Designing a nanobody against a bacterial glutaredoxin

The starting design was a 123-residue nanobody, modelled in complex with a bacterial glutaredoxin.

Target: MRQAEVVVYLSRSCFYCIRAKHLLHNKGVSYASIIVDSDPALWDEMEARSGRSTVPQIFIDKHPIGGFSDMAELDRQGLLNPLLFPTTD

Starting nanobody: QVQLVETGGGLVQAGGSLRLSCVASGGISSIEIMGWFRQAPGKERDFVAGIEPEGGSTYYQDSVKGRFTISRDNAKNTVYLQMNSLKPEDTAVYYCKAGLRGRGGGDGGGGVWGRGTLVTVSS

Predicted complex (target, then binder):
């Protein structure tokens, strides 16, 4: 197994961003943070990639999986771990 | 409309304690998480602590762990921040924030802010 590439678009004043980071930390996952505060270009980039205008937006192996609620639902269903730690086989 | 009112700020000496309160009113059934951010002079607003509904998690910025405790009283729709062992670097305007359920395409956006309460810690 490997760890997937995880990228998260975040705002410093967002509770759901705090919750998303906490969930990923508990999984032992390394991720890249893209802080969109005060940067319209990064905000536009997030919207173009995700189709959404809210934070956070989480990408796993470059696939948009949505925001915190989407990630938490995948976790509740037991579907998040296979995405974060895909088999090499 | 959710409305948040903070109280409990003031002047305190280093090493002292304060308890902040945030009372929520209005569409409170839509609140999914509440907590505190703070803004020191010349700095951006930064996370302090958060608390989920009954039985849920609490969250703390590393610099306040062990000194601050967030709690809630659901009967009063109130969230508290007990701040102990206060340091001059804790001086800031403290803002209550409520994160709302089912916002902005399902999550990740928005919320409601209080007006803030000033905490000054003198050395």
């Amino acid at each position: 197994m490997r760890q997937a590439e995880v990228v998260v678009y975040l705002s410093r004043s967002c509770f759901y961003c705090i919750r998303a980071k906490h969930l990923l930390h508990n999984k032992g996952v390394s991720y890249a943070s893209i802080i969109v505060d005060s940067d319209p270009a990064l905000w536009d980039e997030m919207e173009a990639r995700s189709g959404r205008s809210t934070v956070p937006q989480i990408f796993i192996d470059k696939h948009p999986i949505g925001g915190f609620s989407d990630m938490a639902e995948l976790d509740r269903q037991g579907l998040l771990n296979p995405l974060l730690f895909p088999t090499t086989d | 409309q959710v409305q948040l009112v903070e109280t409990g700020g003031g002047l305190v000496q280093a090493g002292g304690s304060l308890r902040l309160s945030c009372v929520a009113s209005g569409g409170i059934s839509s609140i999914e998480i509440m907590g505190w951010f703070r803004q020191a002079p010349g700095k951006e607003r930064d996370f302090v602590a958060g608390i989920e509904p009954e039985g849920g998690s609490t969250y703390y910025q590393d610099s306040v762990k062990g000194r601050f405790t967030i709690s809630r009283d659901n009967a009063k729709n109130t969230v508290y921040l007990q701040m102990n062992s206060l340091k001059p670097e804790d001086t800031a305007v403290y803002y209550c924030k409520a994160g709302l359920r089912g916002r902005g395409g399902g999550d990740g956006g928005g919320g409601v802010w209080g007006r803030g309460t000033l905490v000054t810690v003198s050395s």

Residues are numbered sequentially along each chain, not by an antibody convention. All structures and outcomes here were computed, and none was confirmed by experiment.

The nanobody sat over the target's F15, surrounding that ring with I33 from CDR1, K97 from CDR3 and the framework residues F37 and F47. Its E32 and E52 formed salt bridges with the target's R19, and E32 also hydrogen-bonded to the target's Y16. The binder's Y59 lay along the target helix at I18, R19 and H22. The binder's E44 paired with the target's R12, while K97 hydrogen-bonded to the backbone of the target's S13. Each mutant was built on the working design, the best one up to that point, and compared with it.

1. G105W put a large aromatic group on a CDR3 glycine that had only grazed the target's R52. The mutant was predicted to bind more weakly and was set aside. It could not be placed reliably on the target, perhaps because the rigid indole ring was hard to accommodate in this glycine-rich loop.

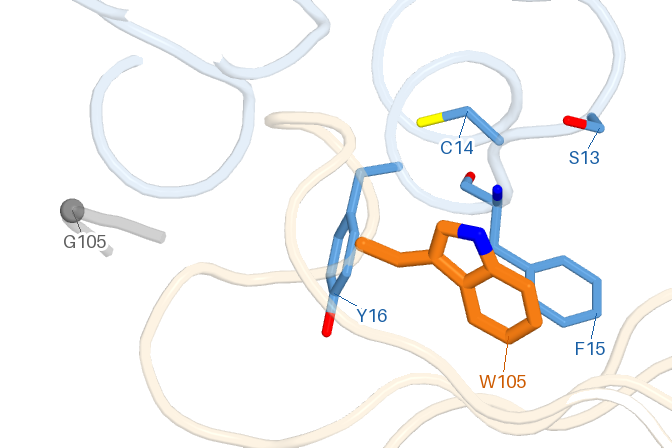
G105W overlaid on the earlier pose near target residues S13, C14, F15 and Y16, with the old side chain gray, the new one orange and the target's residues blue. These views use one predicted model apiece and draw its polar contacts as dashes; only those that persist from model to model count as bonds in the text.

2. E32D in CDR1 came with R103V, G106T and D107N in CDR3. E32 had engaged the target's Y16 and R19, R103 and G106 had no consistent partners, and D107 had brushed the target's T54, V55 and P56. The calculation favored this mutant, and it became the working design. The nanobody settled differently: D32 kept only the R19 salt bridge, while N107 lay against the target's W43 and hydrogen-bonded to it. V103 and T106 made only light contact. New hydrogen bonds joined the backbones of G102 and G105 to the target's Y16 and V55 backbone, respectively. Closer seating of CDR3 may explain the gain, but no single mutation could be credited.

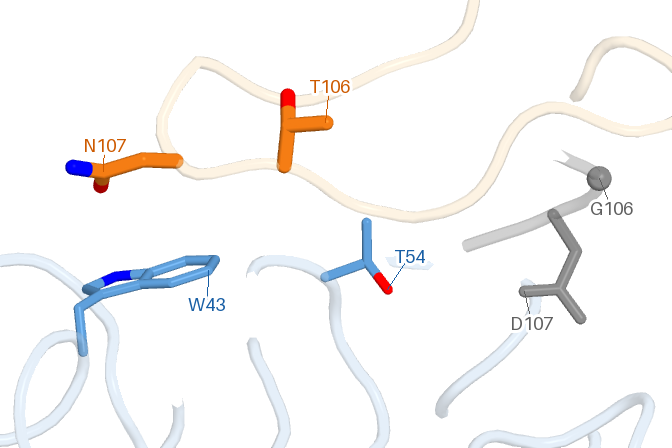
D107N and G106T beside target residues W43 and T54, with the old binder overlaid on the new pose.

3. G102F replaced the CDR3 glycine whose backbone bonded to the target's Y16. Predicted binding was essentially unchanged, so the working design stood. F102 found no lasting partner, and the backbone bond from G105 to the target's V55 also disappeared. The contacts did not explain why these losses cost so little.

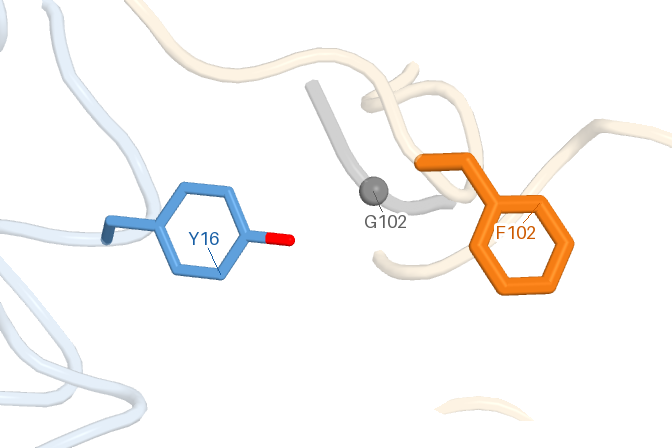
G102F near the target's Y16.

4. G35A, Y59F, G104F and N107M were made together. G35 in CDR1 had skimmed the target's F15, Y59 in CDR2 had rested on I18 and H22, G104 had lightly met Y16 and V55, and N107 had bonded to W43. The result was a large predicted loss, and the mutant was dropped. Yet all the new side chains reached the target: A35 at F15, F59 at H22, F104 at Y16 and T54, and M107 at P40 and W43. The hydrogen bonds from the binder's G102 and N107 were gone. Added hydrophobic contact did not ensure a better fit, though the responsible mutation remained unknown.

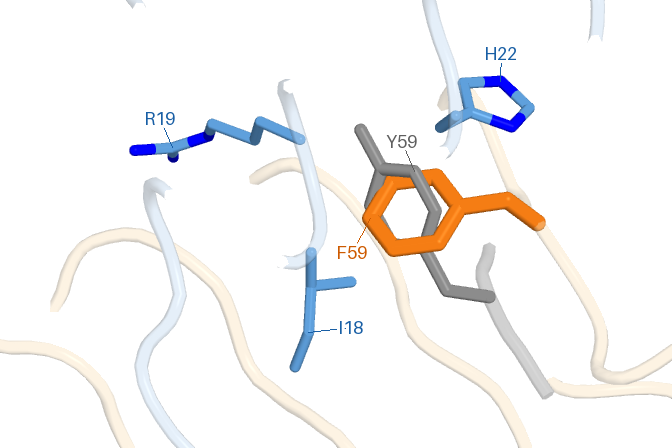
Y59F beside target residues I18, R19 and H22.

5. N107M alone exchanged the amide that bonded to the target's W43 for a flexible, nonpolar chain. The mutant performed about as well in silico, and N107 was retained. M107 still lay against W43, without the hydrogen bond, suggesting that nonpolar contact could substitute for it. This mutation by itself therefore did not account for the loss in mutant 4.

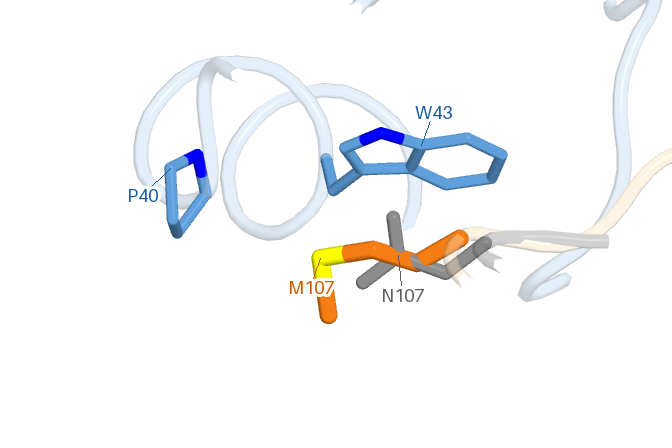
N107M beside target residues P40 and W43.

6. G102T placed a small, branched side chain where the binder's backbone had bonded to the target's Y16. The calculation showed no clear preference, and glycine stayed. T102 had no stable contact, the nanobody moved, and both the bond from G105 to the target's V55 and the contacts of N107 with the target's W43 were lost. As in mutant 3, the loop seemed able to rearrange at little cost.

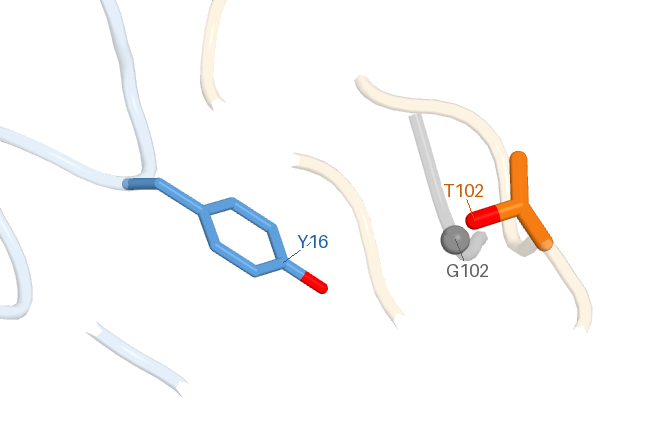
G102T near the target's Y16.

7. G105M added a side chain to the CDR3 residue whose backbone bonded to that of the target's V55. It was predicted to strengthen binding and was carried forward. M105 preserved that bond and nestled against the target's S11, C14 and V55, although G102 lost its bond to the target's Y16. The slender, flexible methionine probably filled space that glycine had left empty. Tryptophan, tried here in the starting design, may have been too bulky.

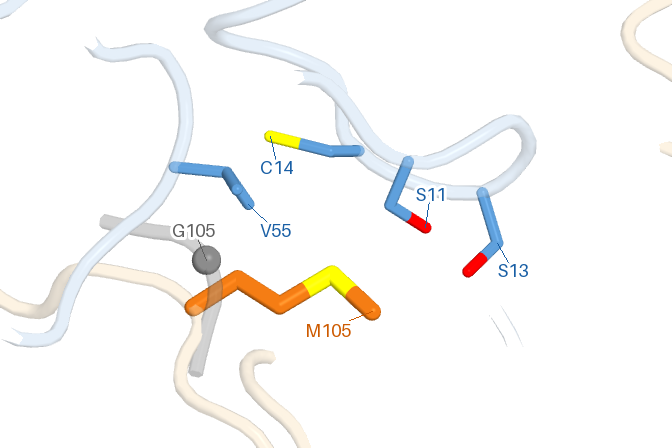
G105M among target residues S11, S13, C14 and V55.

8. E52K in CDR2 was combined with A98G, G104A and T106D in CDR3. E52 had formed a salt bridge with the target's R19, whereas the others had only fleeting contacts: A98 with F15, G104 with T54, and T106 with W43, S53 and T54. The mutant underperformed badly in silico and was discarded. No dependable binding arrangement emerged. Placing lysine beside the target's positive R19 was a plausible cause, but its effect could not be separated from the others.

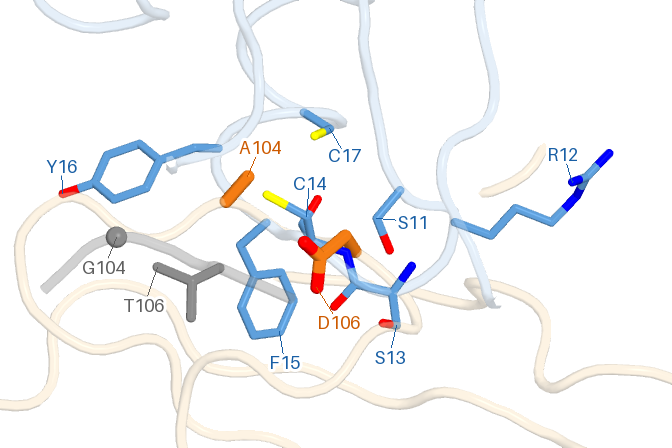
T106D and G104A overlaid on the earlier pose, near the target stretch from S11 to C17.

9. I33D turned a hydrophobic CDR1 residue, in contact with the target's F15 and R19, into an acid. This mutant was predicted to bind more tightly and became the working design. D33 still touched F15 and took over the R19 salt bridge from D32, which now hydrogen-bonded to the target's Y16. The binder's E52 and Y59 also closed against R19. The likely benefit was a division of labor, with neighboring aspartates each serving a different target side chain.

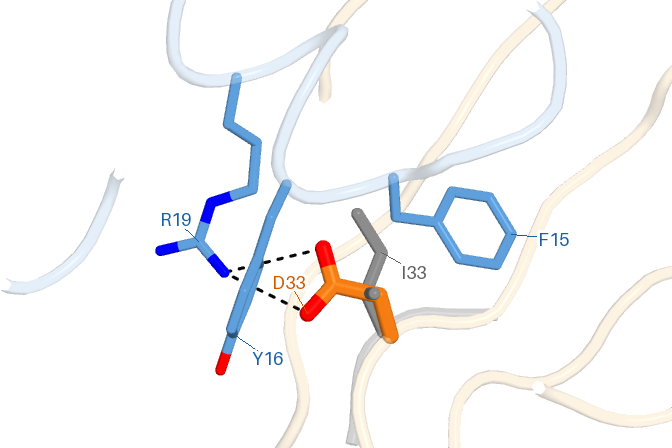
I33D beside target residues F15, Y16 and R19.

10. Y59E, G99A, M105F and N107I were introduced together. Y59 had covered the target's F15, I18 and R19, and G99 in CDR3 had grazed F15. M105 had contacted the target's S11, S13, C14 and V55, and N107 had bonded to W43. The calculation strongly disfavored the combination, which was not kept. Its position on the target was uncertain. Putting a charge on a largely nonpolar patch at position 59, or a rigid ring at 105, could each have contributed.

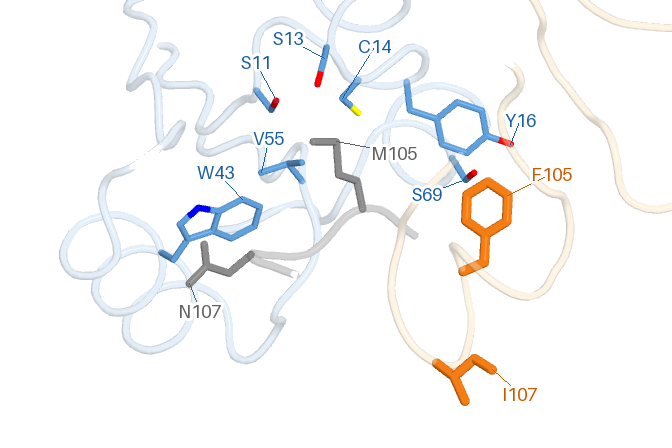
M105F and N107I overlaid on the earlier pose, near target residues including S11, C14, W43 and V55.

11. M105L substituted a branched chain of similar size for the methionine lying against the target's S11, S13, C14 and V55. Predicted binding was much weaker, so methionine stayed. L105 kept the backbone bond and the contacts with C14 and V55, but no longer reached the serines. The site appeared to reward methionine's length and flexibility, beyond hydrophobicity alone.

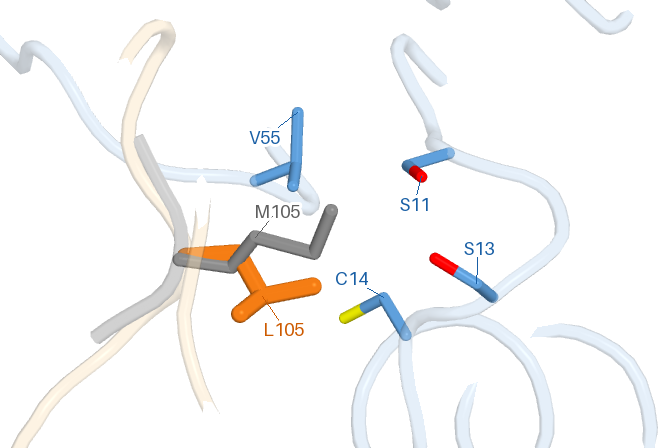
M105L among target residues S11, S13, C14 and V55.

12. Y59W enlarged the CDR2 ring that rested on the target's F15, I18 and R19. It was predicted to weaken binding and was not adopted. W59 retained I18 and R19 and reached H22, but lost F15. The larger ring may have fitted only farther along the target helix, away from the central phenylalanine.

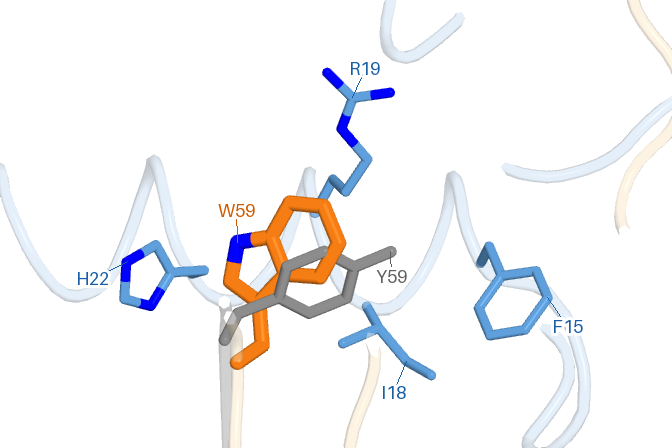
Y59W beside target residues F15, I18, R19 and H22.

13. D32F replaced the CDR1 aspartate that hydrogen-bonded to the target's Y16. A large predicted loss followed, and D32 remained. F32 lay against Y16 but could not accept its hydrogen bond. Contact between rings was apparently a poor substitute, and removing a negative charge near the target's R19 may have added to the cost.

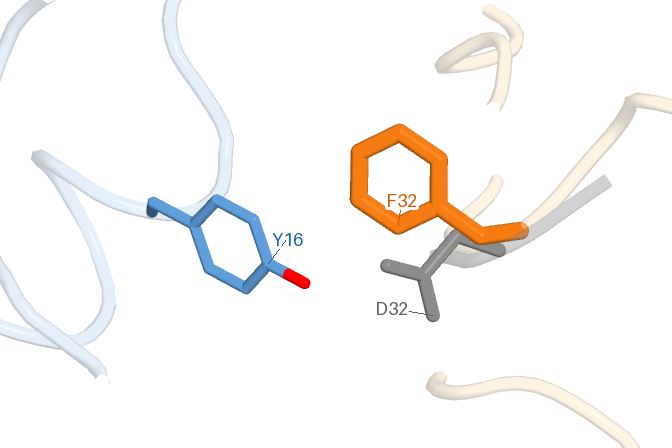
D32F beside the target's Y16.

14. G35D introduced an acid at the CDR1 glycine that skimmed the target's F15. The mutant was predicted to bind far more weakly and was left behind. It had no well-defined placement on the target. A carboxylate here would probably have been buried beside the ring, losing its water without gaining a positive partner.

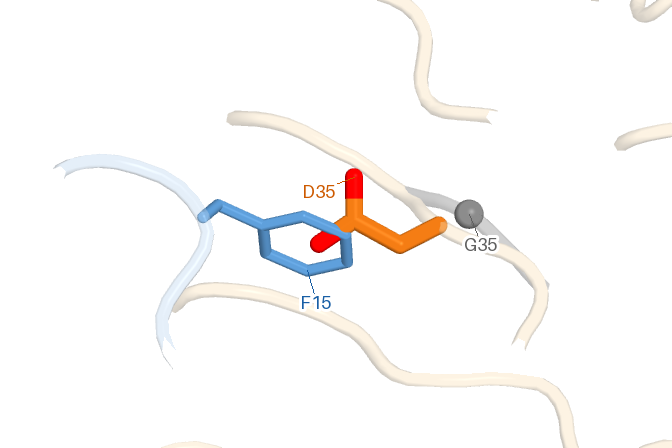
G35D overlaid on the earlier pose beside the target's F15.

15. D32G, D33S, G35M and G104T altered CDR1 and CDR3 at once. D32 had bonded to the target's Y16, D33 had met F15 and R19, and G35 and G104 had brushed F15 and T54, respectively. This mutant fell far below the working design in silico and was dropped. G32 lacked a partner, and S33 touched F15 but made no salt bridge. M35 pressed against F15 and T104 against T54, while the binder's F37 and K97 lost contact with F15. Removing both acids and crowding that ring were plausible causes, though neither was isolated here.

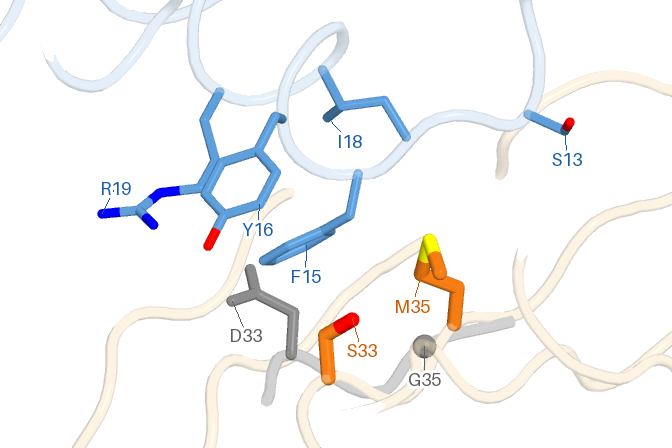
D33S and G35M near target residues S13, F15, Y16, I18 and R19.

16. D33F put an aromatic ring in place of the aspartate that touched the target's F15 and paired with R19. The calculation disfavored it, and D33 was kept. F33 contacted F15 and Y16, but the salt bridge vanished, as did the bond from the binder's D32 to Y16. Together with the earlier isoleucine, this suggested that charge pairing was worth more here than hydrophobic bulk.

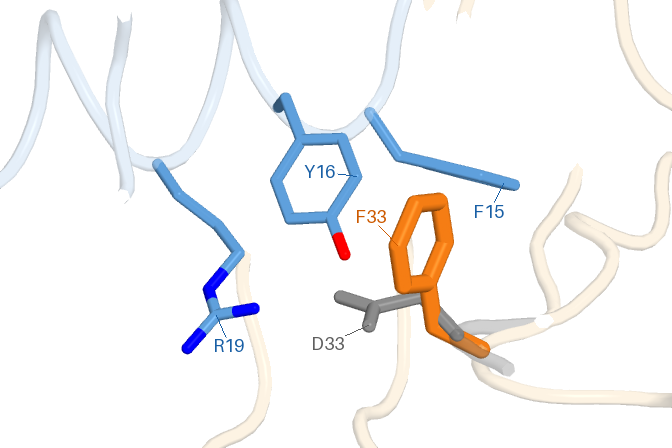
D33F beside target residues F15, Y16 and R19.

17. T106L changed a CDR3 threonine in light contact with the target's W43, S53 and T54. The predicted loss was large, and threonine was retained. L106 still grazed W43 and S53, while neighboring M105 lost contact with the target's S11. These modest changes did not fully explain the result, although threonine may have helped hold the loop in shape.

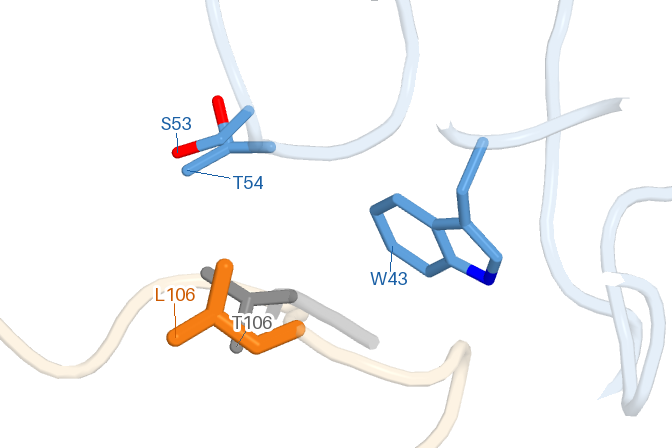
T106L near target residues W43, S53 and T54.

The best design overall was mutant 9, carrying E32D, I33D, R103V, G105M, T106 in place of glycine, and D107N. It was predicted to bind much more tightly than the starting nanobody, with a confidently modelled interface.

Final nanobody: QVQLVETGGGLVQAGGSLRLSCVASGGISSIDDMGWFRQAPGKERDFVAGIEPEGGSTYYQDSVKGRFTISRDNAKNTVYLQMNSLKPEDTAVYYCKAGLRGVGMTNGGGGVWGRGTLVTVSS

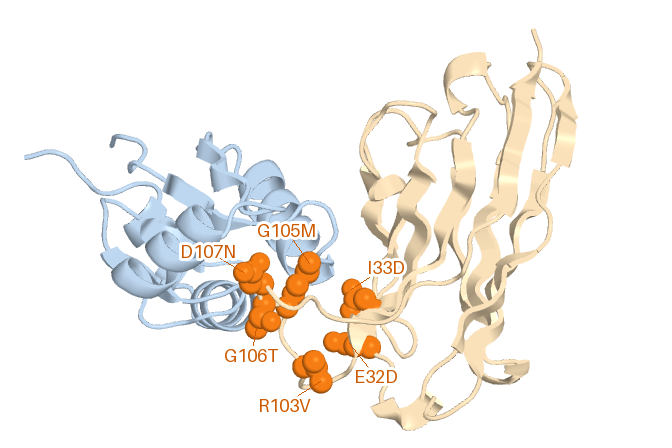
The whole final complex, with the target pale blue, the binder pale orange and side chains that differ from the start as orange spheres.

The predictions favored a binder that enclosed the target's F15 and I18 with aromatic side chains, here F37, F47 and Y59, with K97 alongside F15 and glycine left at 35. Beside this core they favored acids: D33 and E52 for the target's R19, and D32 to hydrogen-bond with the target's Y16. In CDR3 they favored a long, unbranched methionine at 105, reaching the target's S11, S13, C14 and V55, with threonine beside it at 106. Binder position 107 accepted asparagine or methionine against the target's W43, and 102 tolerated both substitutions tried. The changes to avoid, by the same calculations, were aromatic rings at binder positions 32 or 33, an acid at 35, tryptophan at 59 or 105, and leucine at 105 or 106.